Engineer: The target is a nucleotidyltransferase from Eubacteriales: MEVVNKVDFELQLKEAVDIIVKYFDPIAIYLFGSASRNELRKDSDIDLGFLTDYNAQIDEYDKFIKAQELADIFKRDVDLVHVNSASSVFKVQITYNGKLIYCSNNNKRMAFEMRTLKEYAILNEERKEIVDNIRESGTVYGRK

The starting minibinder is: SEELEKVYKKLEKKVKELEKENTPERIIADRFYQIAKEAIETGEDDKDFIEMIEDLASEFLGL

Backbone model:
């Protein structure tokens, strides 16, 4: 089993950040997945998410091409996610479980993260109502 | 601000109460706590921003 060299990985990550910043001009970049948990194996994908201003236009072809360029840097596949376009649950996974590795505007980043959390909380309220209905029904039914 | 520090303390307590599980409520509380902490550290004074944290904490965490 090959051991990932952490110094080489940090250099690769720095180069990747520079490329993403130059081409997409993001507000923030997050490292998520196995690399963010120190579980990176030689064959693990690199999961990167970038956050842009809401008016930014991201060409999917350009994103795909840059993901391949990043894959050459890391010597492994790269999953490059435009965070703004992700589902509400995925947004929370990236911003909550991920590691912030670049930020150009704290106010905009925190505002996005709060809006993301609001979206998630609304979904959780719907789920809580369903769970509470099950508990109430089960409590009446199962306790007595 | 004083308001931000009040909600920060409430969130800190709420997170400790929820530490047993990786539940949606714990994720929400912990994330609000981290945002409030960062806002304090950076000196964020935007009243609308602080009010949003307070309102969301009250509505979704009962704080």

Analyst: All the structures and shifts in binding discussed here are predictions, not measurements.

Engineer: In the first round, would I28W be expected to raise or lower binding relative to the starting design, our baseline?

Analyst: Lower it, most likely, and by a lot. The binder's Ile28, on helix 2, rests against the target's Tyr120 and Ala121. With tryptophan there, no reliable bound arrangement emerges, so it is only an inference that the double ring is too bulky.

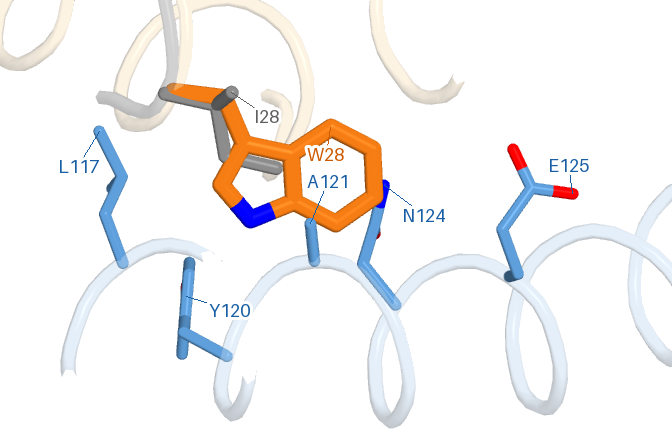
I28W overlaid on the baseline's pose near the target's Tyr120 and Ala121, with the old side chain gray, the new one orange and target residues blue. Only one of the repeated predictions is pictured each time, with dashes for its possible hydrogen bonds; only those that persist from model to model count as bonds in the text.

Engineer: Is I35K predicted to bring about stronger binding than the baseline's?

Analyst: No, predicted binding weakens. The binder's Ile35, also on helix 2, lies against the target's Glu113 and Met114. The lysine variant can't be placed with confidence, but a charge may suit this spot poorly, even with a glutamate nearby.

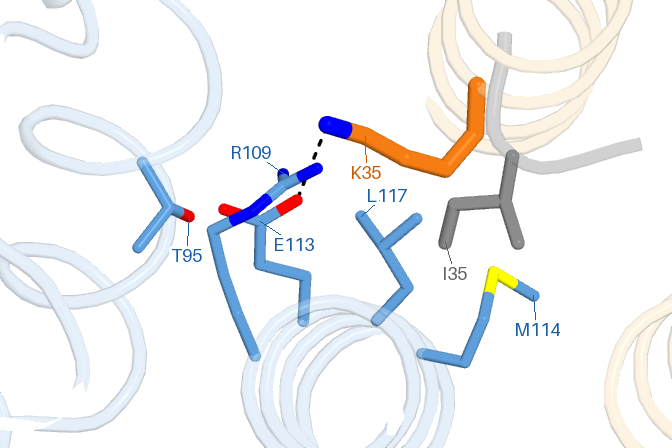
I35K beside the target's Glu113 and Met114.

Engineer: Would the R31H variant be expected to bind better or worse than the baseline?

Analyst: Better, by prediction, so it becomes the baseline. On binder helix 2, Arg31 touches the target's Tyr96 and Leu117 and forms a salt bridge with Glu113, but sits near the target's positive Arg109. Histidine keeps both packing contacts, adds Thr95 and hydrogen-bonds to Glu113. Being mostly neutral, it probably eases the repulsion. Elsewhere, binder Ile35 reaches target Met110, and binder Glu44 gains a hydrogen bond to target Asn107.

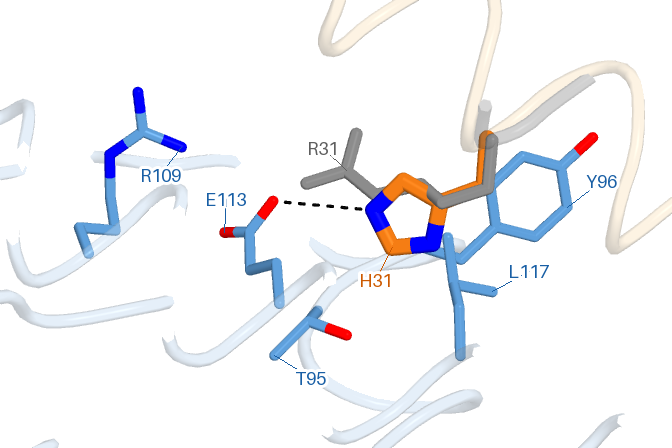
R31H among the target's Thr95, Tyr96, Arg109, Glu113 and Leu117.

Engineer: With His31 carried forward, is the E44N variant modelled as a stronger binder?

Analyst: No, it is predicted to be about equivalent, and Glu44 stays. At this binder loop position, either side chain hydrogen-bonds to the target's Asn107, so simply removing the negative charge seems to offer little.

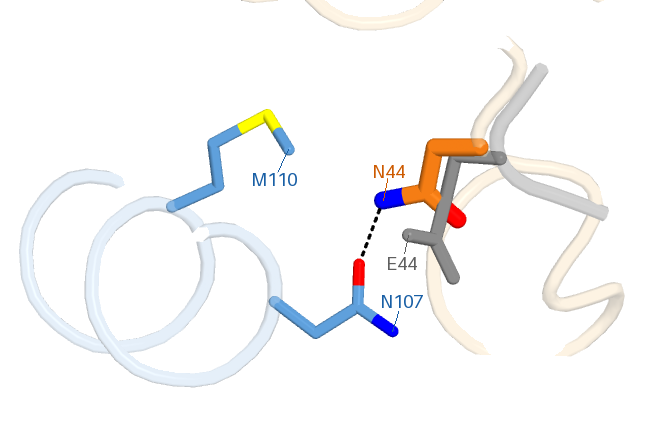
E44N near the target's Asn107 and Met110.

Engineer: Is the E44R variant expected to keep, gain or lose binding?

Analyst: It is likely to gain, and Arg44 joins His31 in the baseline. Where glutamate makes a hydrogen bond to the target's Asn107, arginine bonds to that residue's backbone and also lies against it. Its longer reach may explain the gain, which comes despite losing the bond from binder His31 to target Glu113 and the contact between binder Ile35 and target Met110.

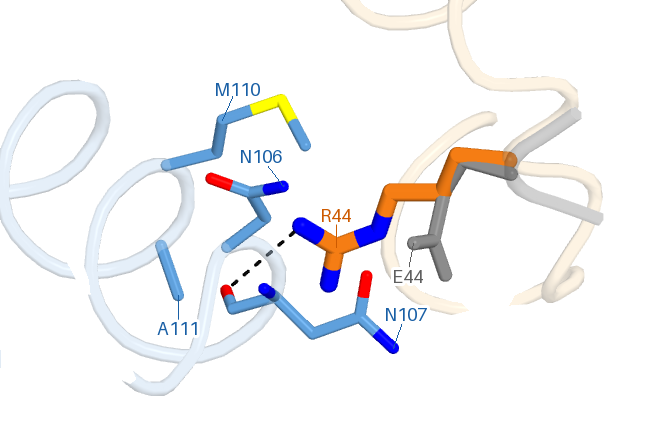
E44R near the target's Asn106, Asn107 and Met110.

Engineer: Relative to that baseline, would I35Y be expected to raise or lower binding?

Analyst: Lower it sharply, most likely. Isoleucine fits against the target's Glu113 and Met114, whereas the tyrosine variant has no dependable placement. The aromatic ring may need more room than there is.

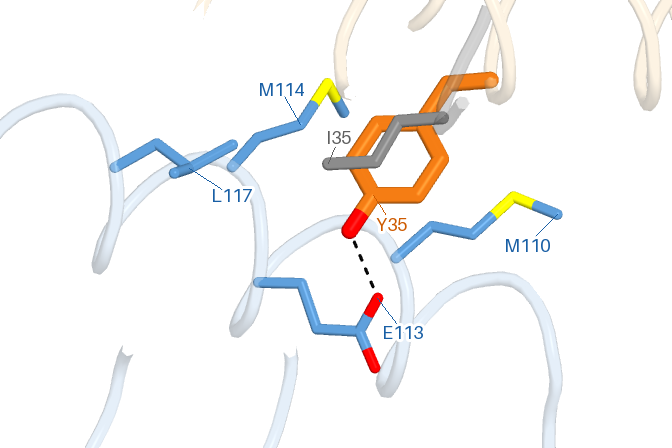
I35Y beside the target's Met110, Glu113 and Met114.

Engineer: Does I35K strengthen predicted binding now that the binder has His31 and Arg44?

Analyst: No, computed binding weakens greatly. Again it is unclear how the variant would sit. Exchanging isoleucine's nonpolar contact with the target's Glu113 and Met114 for a charged group appears costly in both backgrounds.

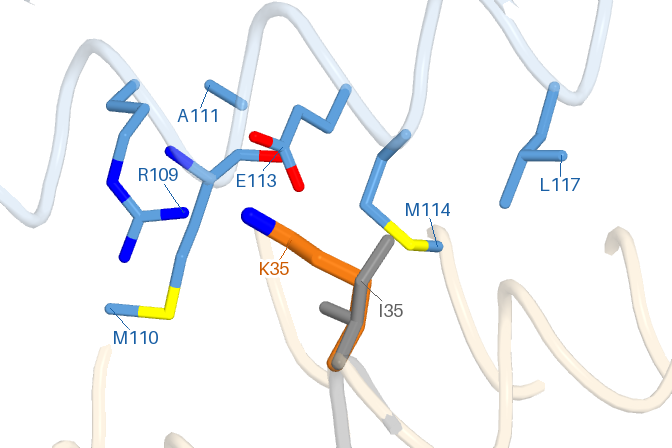
I35K overlaid on the baseline's pose near the target's Glu113 and Met114.

Engineer: Would P24L be expected to bind better or worse than the baseline?

Analyst: Far worse, in the prediction. On binder helix 2, proline and leucine both touch the target's Tyr120 and Asn124, though binder Ile27 loses its contact with Tyr120. Proline's rigid ring may shape the start of the helix and so position its neighbors.

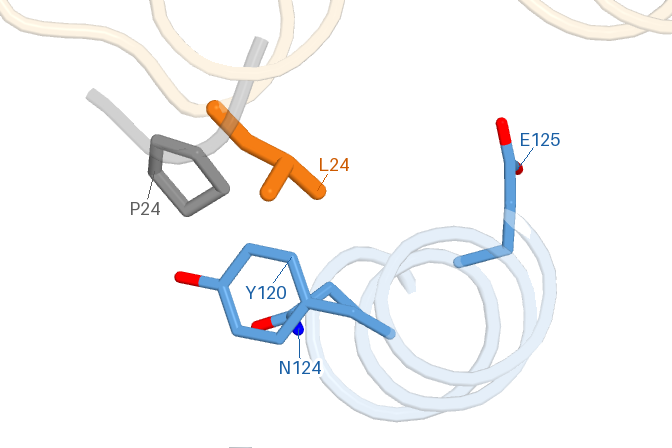
P24L beside the target's Tyr120 and Asn124.

Engineer: Is the L56W variant computed to be a stronger binder?

Analyst: No, it is predicted to be weaker. Leu56, on binder helix 3, leans on the target's Lys118. Tryptophan keeps that contact and adds target Met114, while binder His31 regains its bond to target Glu113. These extra contacts leave the decline unexplained.

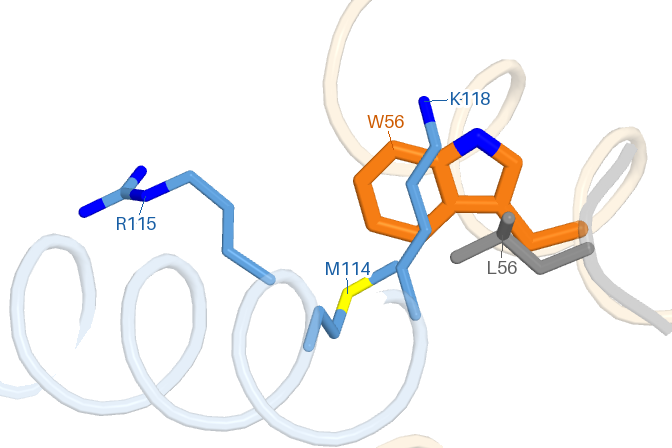
L56W near the target's Met114 and Lys118.

Engineer: Is M52Q expected to keep, gain or lose binding?

Analyst: It is likely to keep it, and the baseline stands. Met52, on binder helix 3, meets the target's Met114 and Arg115, while glutamine retains only Met114. A polar side chain of similar length seems tolerable here.

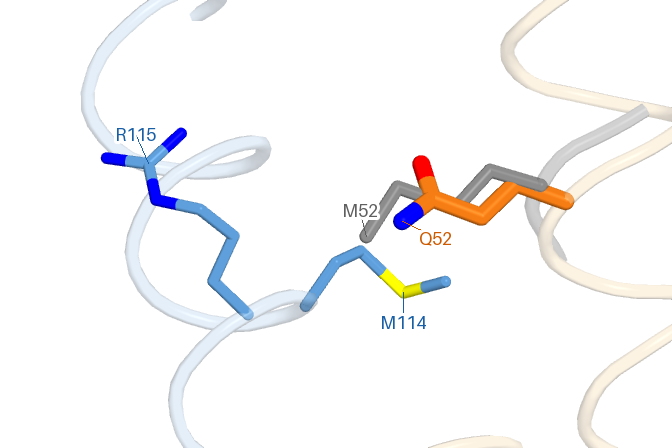
M52Q beside the target's Met114 and Arg115.

Engineer: Would E38F be expected to raise or lower binding?

Analyst: Most likely lower it, by a wide margin. Glu38, on binder helix 2, forms a salt bridge with the target's Arg109 and touches its Met110. The variant's binding geometry is uncertain, but phenylalanine cannot supply that charge pairing, which may account for the loss.

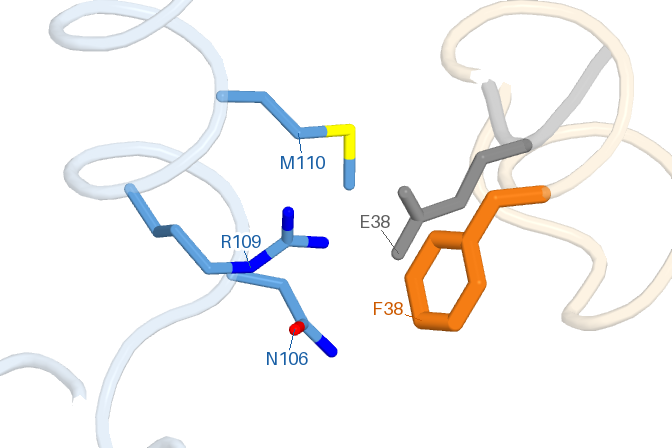
E38F near the target's Arg109 and Met110.

Engineer: Is E38W predicted to bring about stronger binding?

Analyst: No, modelled binding falls steeply, again without a trustworthy arrangement on the target. A larger ring apparently cannot replace glutamate beside the target's Arg109 and Met110. Lost charge and added bulk could both contribute.

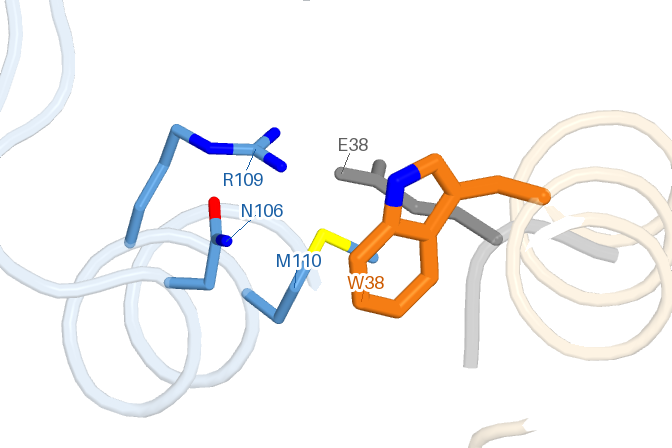
E38W near the target's Arg109 and Met110.

Engineer: Would F60Y be expected to bind better or worse than the baseline?

Analyst: Worse, according to the prediction. On binder helix 3, both rings lie against the target's Ala121, Ile122 and Glu125, so the contacts give no reason. Perhaps the added hydroxyl is costly to shield from water.

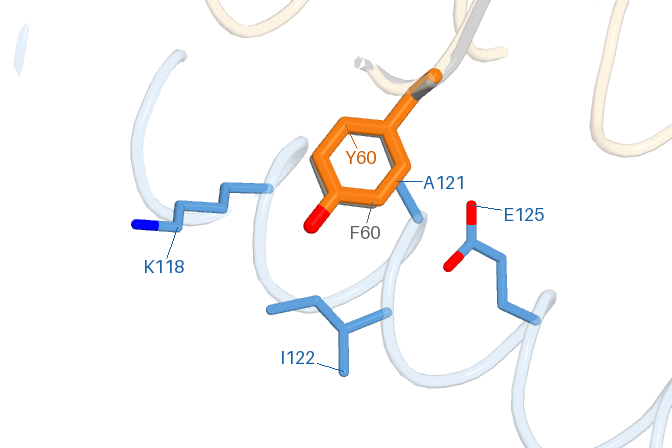
F60Y beside the target's Ala121, Ile122 and Glu125.

Engineer: Is the M52L variant modelled as a stronger binder?

Analyst: Yes, it is predicted to be stronger, and Leu52 enters the baseline. Leucine keeps methionine's contacts with the target's Met114 and Arg115 and adds Ala111. Binder Phe49 also reaches that alanine, and binder Asp55 gains a salt bridge with target Lys118. The branched side chain may seat helix 3 more snugly than flexible methionine or glutamine does.

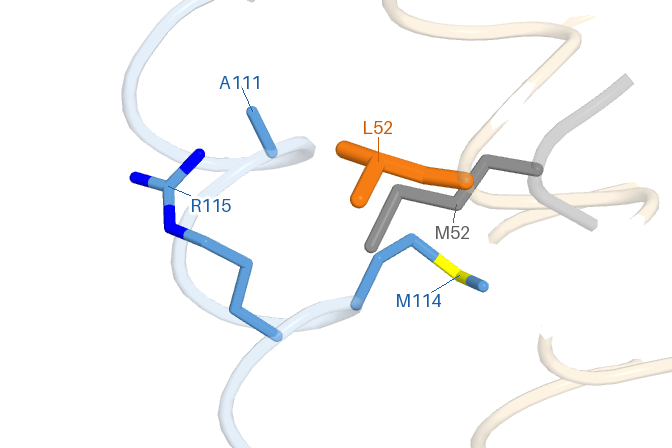
M52L among the target's Ala111, Met114 and Arg115.

Engineer: From that baseline, is A39M expected to keep, gain or lose binding?

Analyst: It is likely to lose a great deal. Ala39, on binder helix 2, only grazes the target's Met110. Methionine makes fuller contact there, as does binder Arg44, and binder Phe60 gains contact with target Ala121. However, Arg44's hydrogen bond shifts off the backbone of target Asn107 to another part of that residue, binder Ile35 leaves target Glu113, and binder Glu25 loses its salt bridge with target Lys128. The extra bulk may nudge the binder out of position.

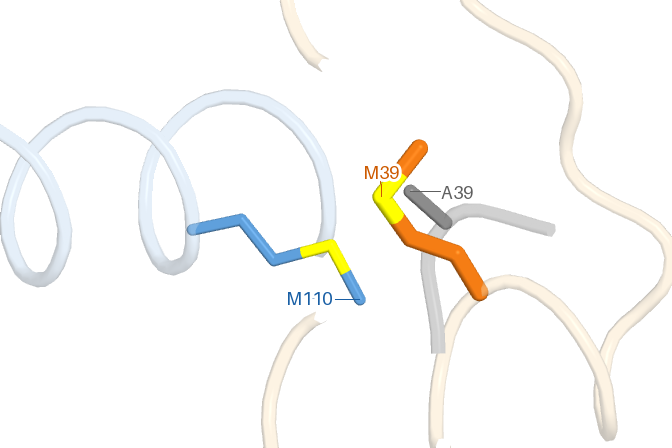
A39M beside the target's Met110.

Engineer: Would F49L be expected to raise or lower binding relative to the baseline?

Analyst: Lower it greatly, most likely. Phe49, on binder helix 3, spans the target's Met110, Ala111 and Met114, while leucine merely brushes the two methionines. Among other shifts, binder Leu52 loses target Ala111 and the binder's Glu25 salt bridge goes. Leucine seems too small to cover this nonpolar patch.

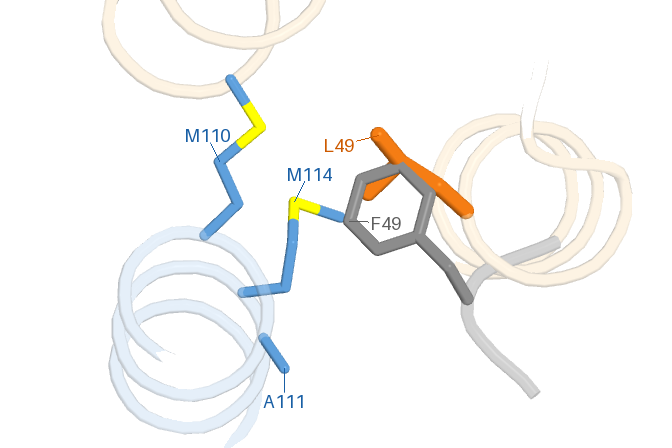
F49L near the target's Met110, Ala111 and Met114.

Engineer: Is D55Y expected to produce stronger binding?

Analyst: No, predicted binding is much weaker. Asp55, on binder helix 3, rests against the target's Lys118 and pairs with its charge, whereas tyrosine finds no lasting partner. Binder Phe60 gains contacts, but binder Phe49 and Leu52 lose target Ala111, and binder Glu25 loses target Lys128. The aspartate's salt bridge probably helps hold this helix in place.

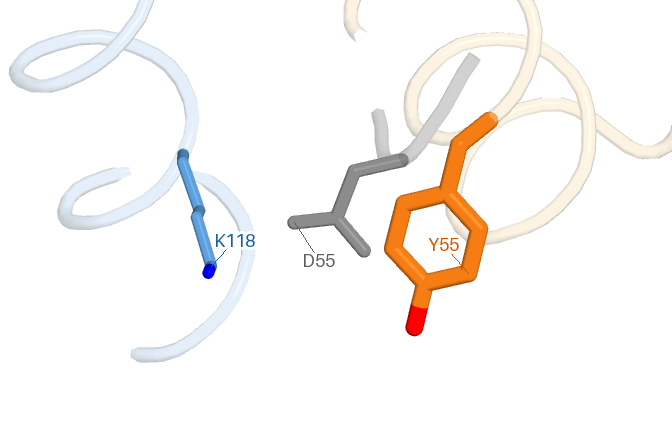
D55Y beside the target's Lys118.

Engineer: Would F32Y be predicted to bind better or worse?

Analyst: Far worse, as modelled. Phe32, on binder helix 2, contacts the target's Met114, and tyrosine meets its Leu117 instead. Binder Phe60 again gains contacts, while the same links to target Ala111 and Lys128 disappear. Accommodating the hydroxyl may disturb the wider fit.

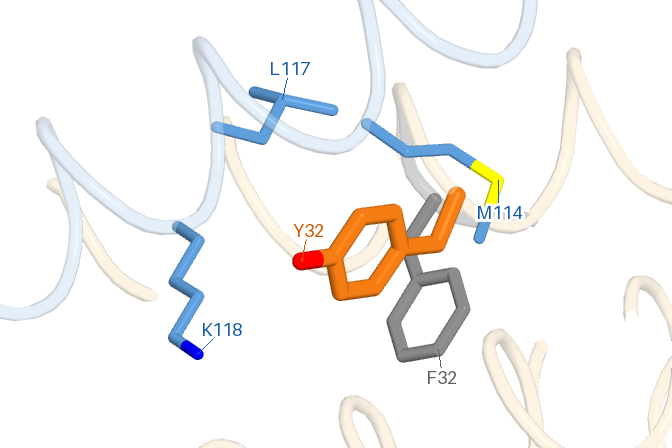
F32Y near the target's Met114 and Leu117.

Engineer: Is the I28M variant predicted to be a stronger binder than the baseline?

Analyst: No, it is expected to be much weaker. Methionine keeps isoleucine's contacts with the target's Tyr120 and Ala121, yet the links to target Ala111 and Lys128 vanish in this round too, as binder Phe60 gains contacts. Taken with I28W, this suggests that isoleucine's compact, branched shape matters.

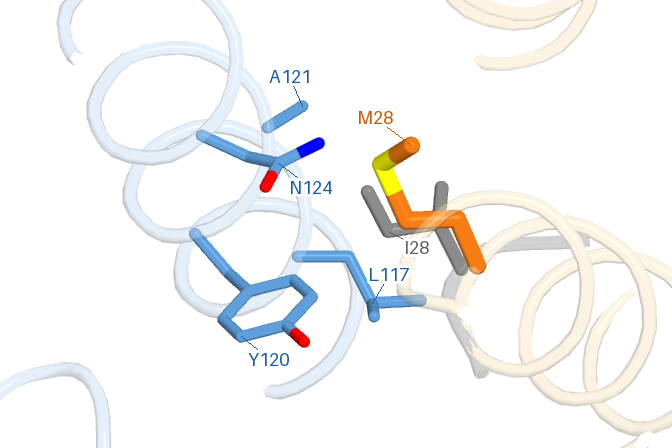
I28M beside the target's Tyr120 and Ala121.

Engineer: Which design ranks best overall?

Analyst: The one carrying the changes R31H, E44R and M52L, which is predicted to bind far better than the start and has a confidently modelled interface. Its sequence is: SEELEKVYKKLEKKVKELEKENTPERIIADHFYQIAKEAIETGRDDKDFIELIEDLASEFLGL

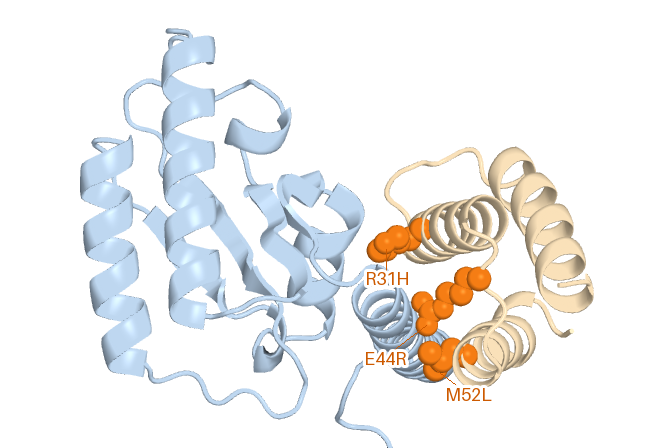
The whole final complex, with the target pale blue, the binder pale orange and the side chains changed by R31H, E44R and M52L as orange spheres.

Engineer: What does this target want from a binder?

Analyst: The predictions favor closely fitted nonpolar side chains along the target's helical surface from Met110 to Ala121. On the binder, that means isoleucine at 28 and 35, phenylalanine at 32 and 49, and leucine at 52 and 56, most of them gathered around target Met114. Binder Pro24 and Phe60 are also preferred to the replacements tried.

Around that core, they favor a mostly neutral histidine at binder position 31, against target Tyr96 and Leu117, and a long arginine at 44, reaching the backbone of target Asn107. The binder's acidic Glu38 and Asp55 pair with target Arg109 and Lys118. Binder Glu25 pairs with target Lys128, and binder Ile27 and Asp30 meet target Tyr96, though no round varies those three.

The predictions argue against extra bulk at binder positions 28, 35, 39 and 56, lysine at 35, aromatic rings replacing the acids at 38 and 55, hydroxyls on the rings at 32 and 60, and a smaller side chain at 49. Even a mild change such as I28M can keep its local contacts and still fare much worse.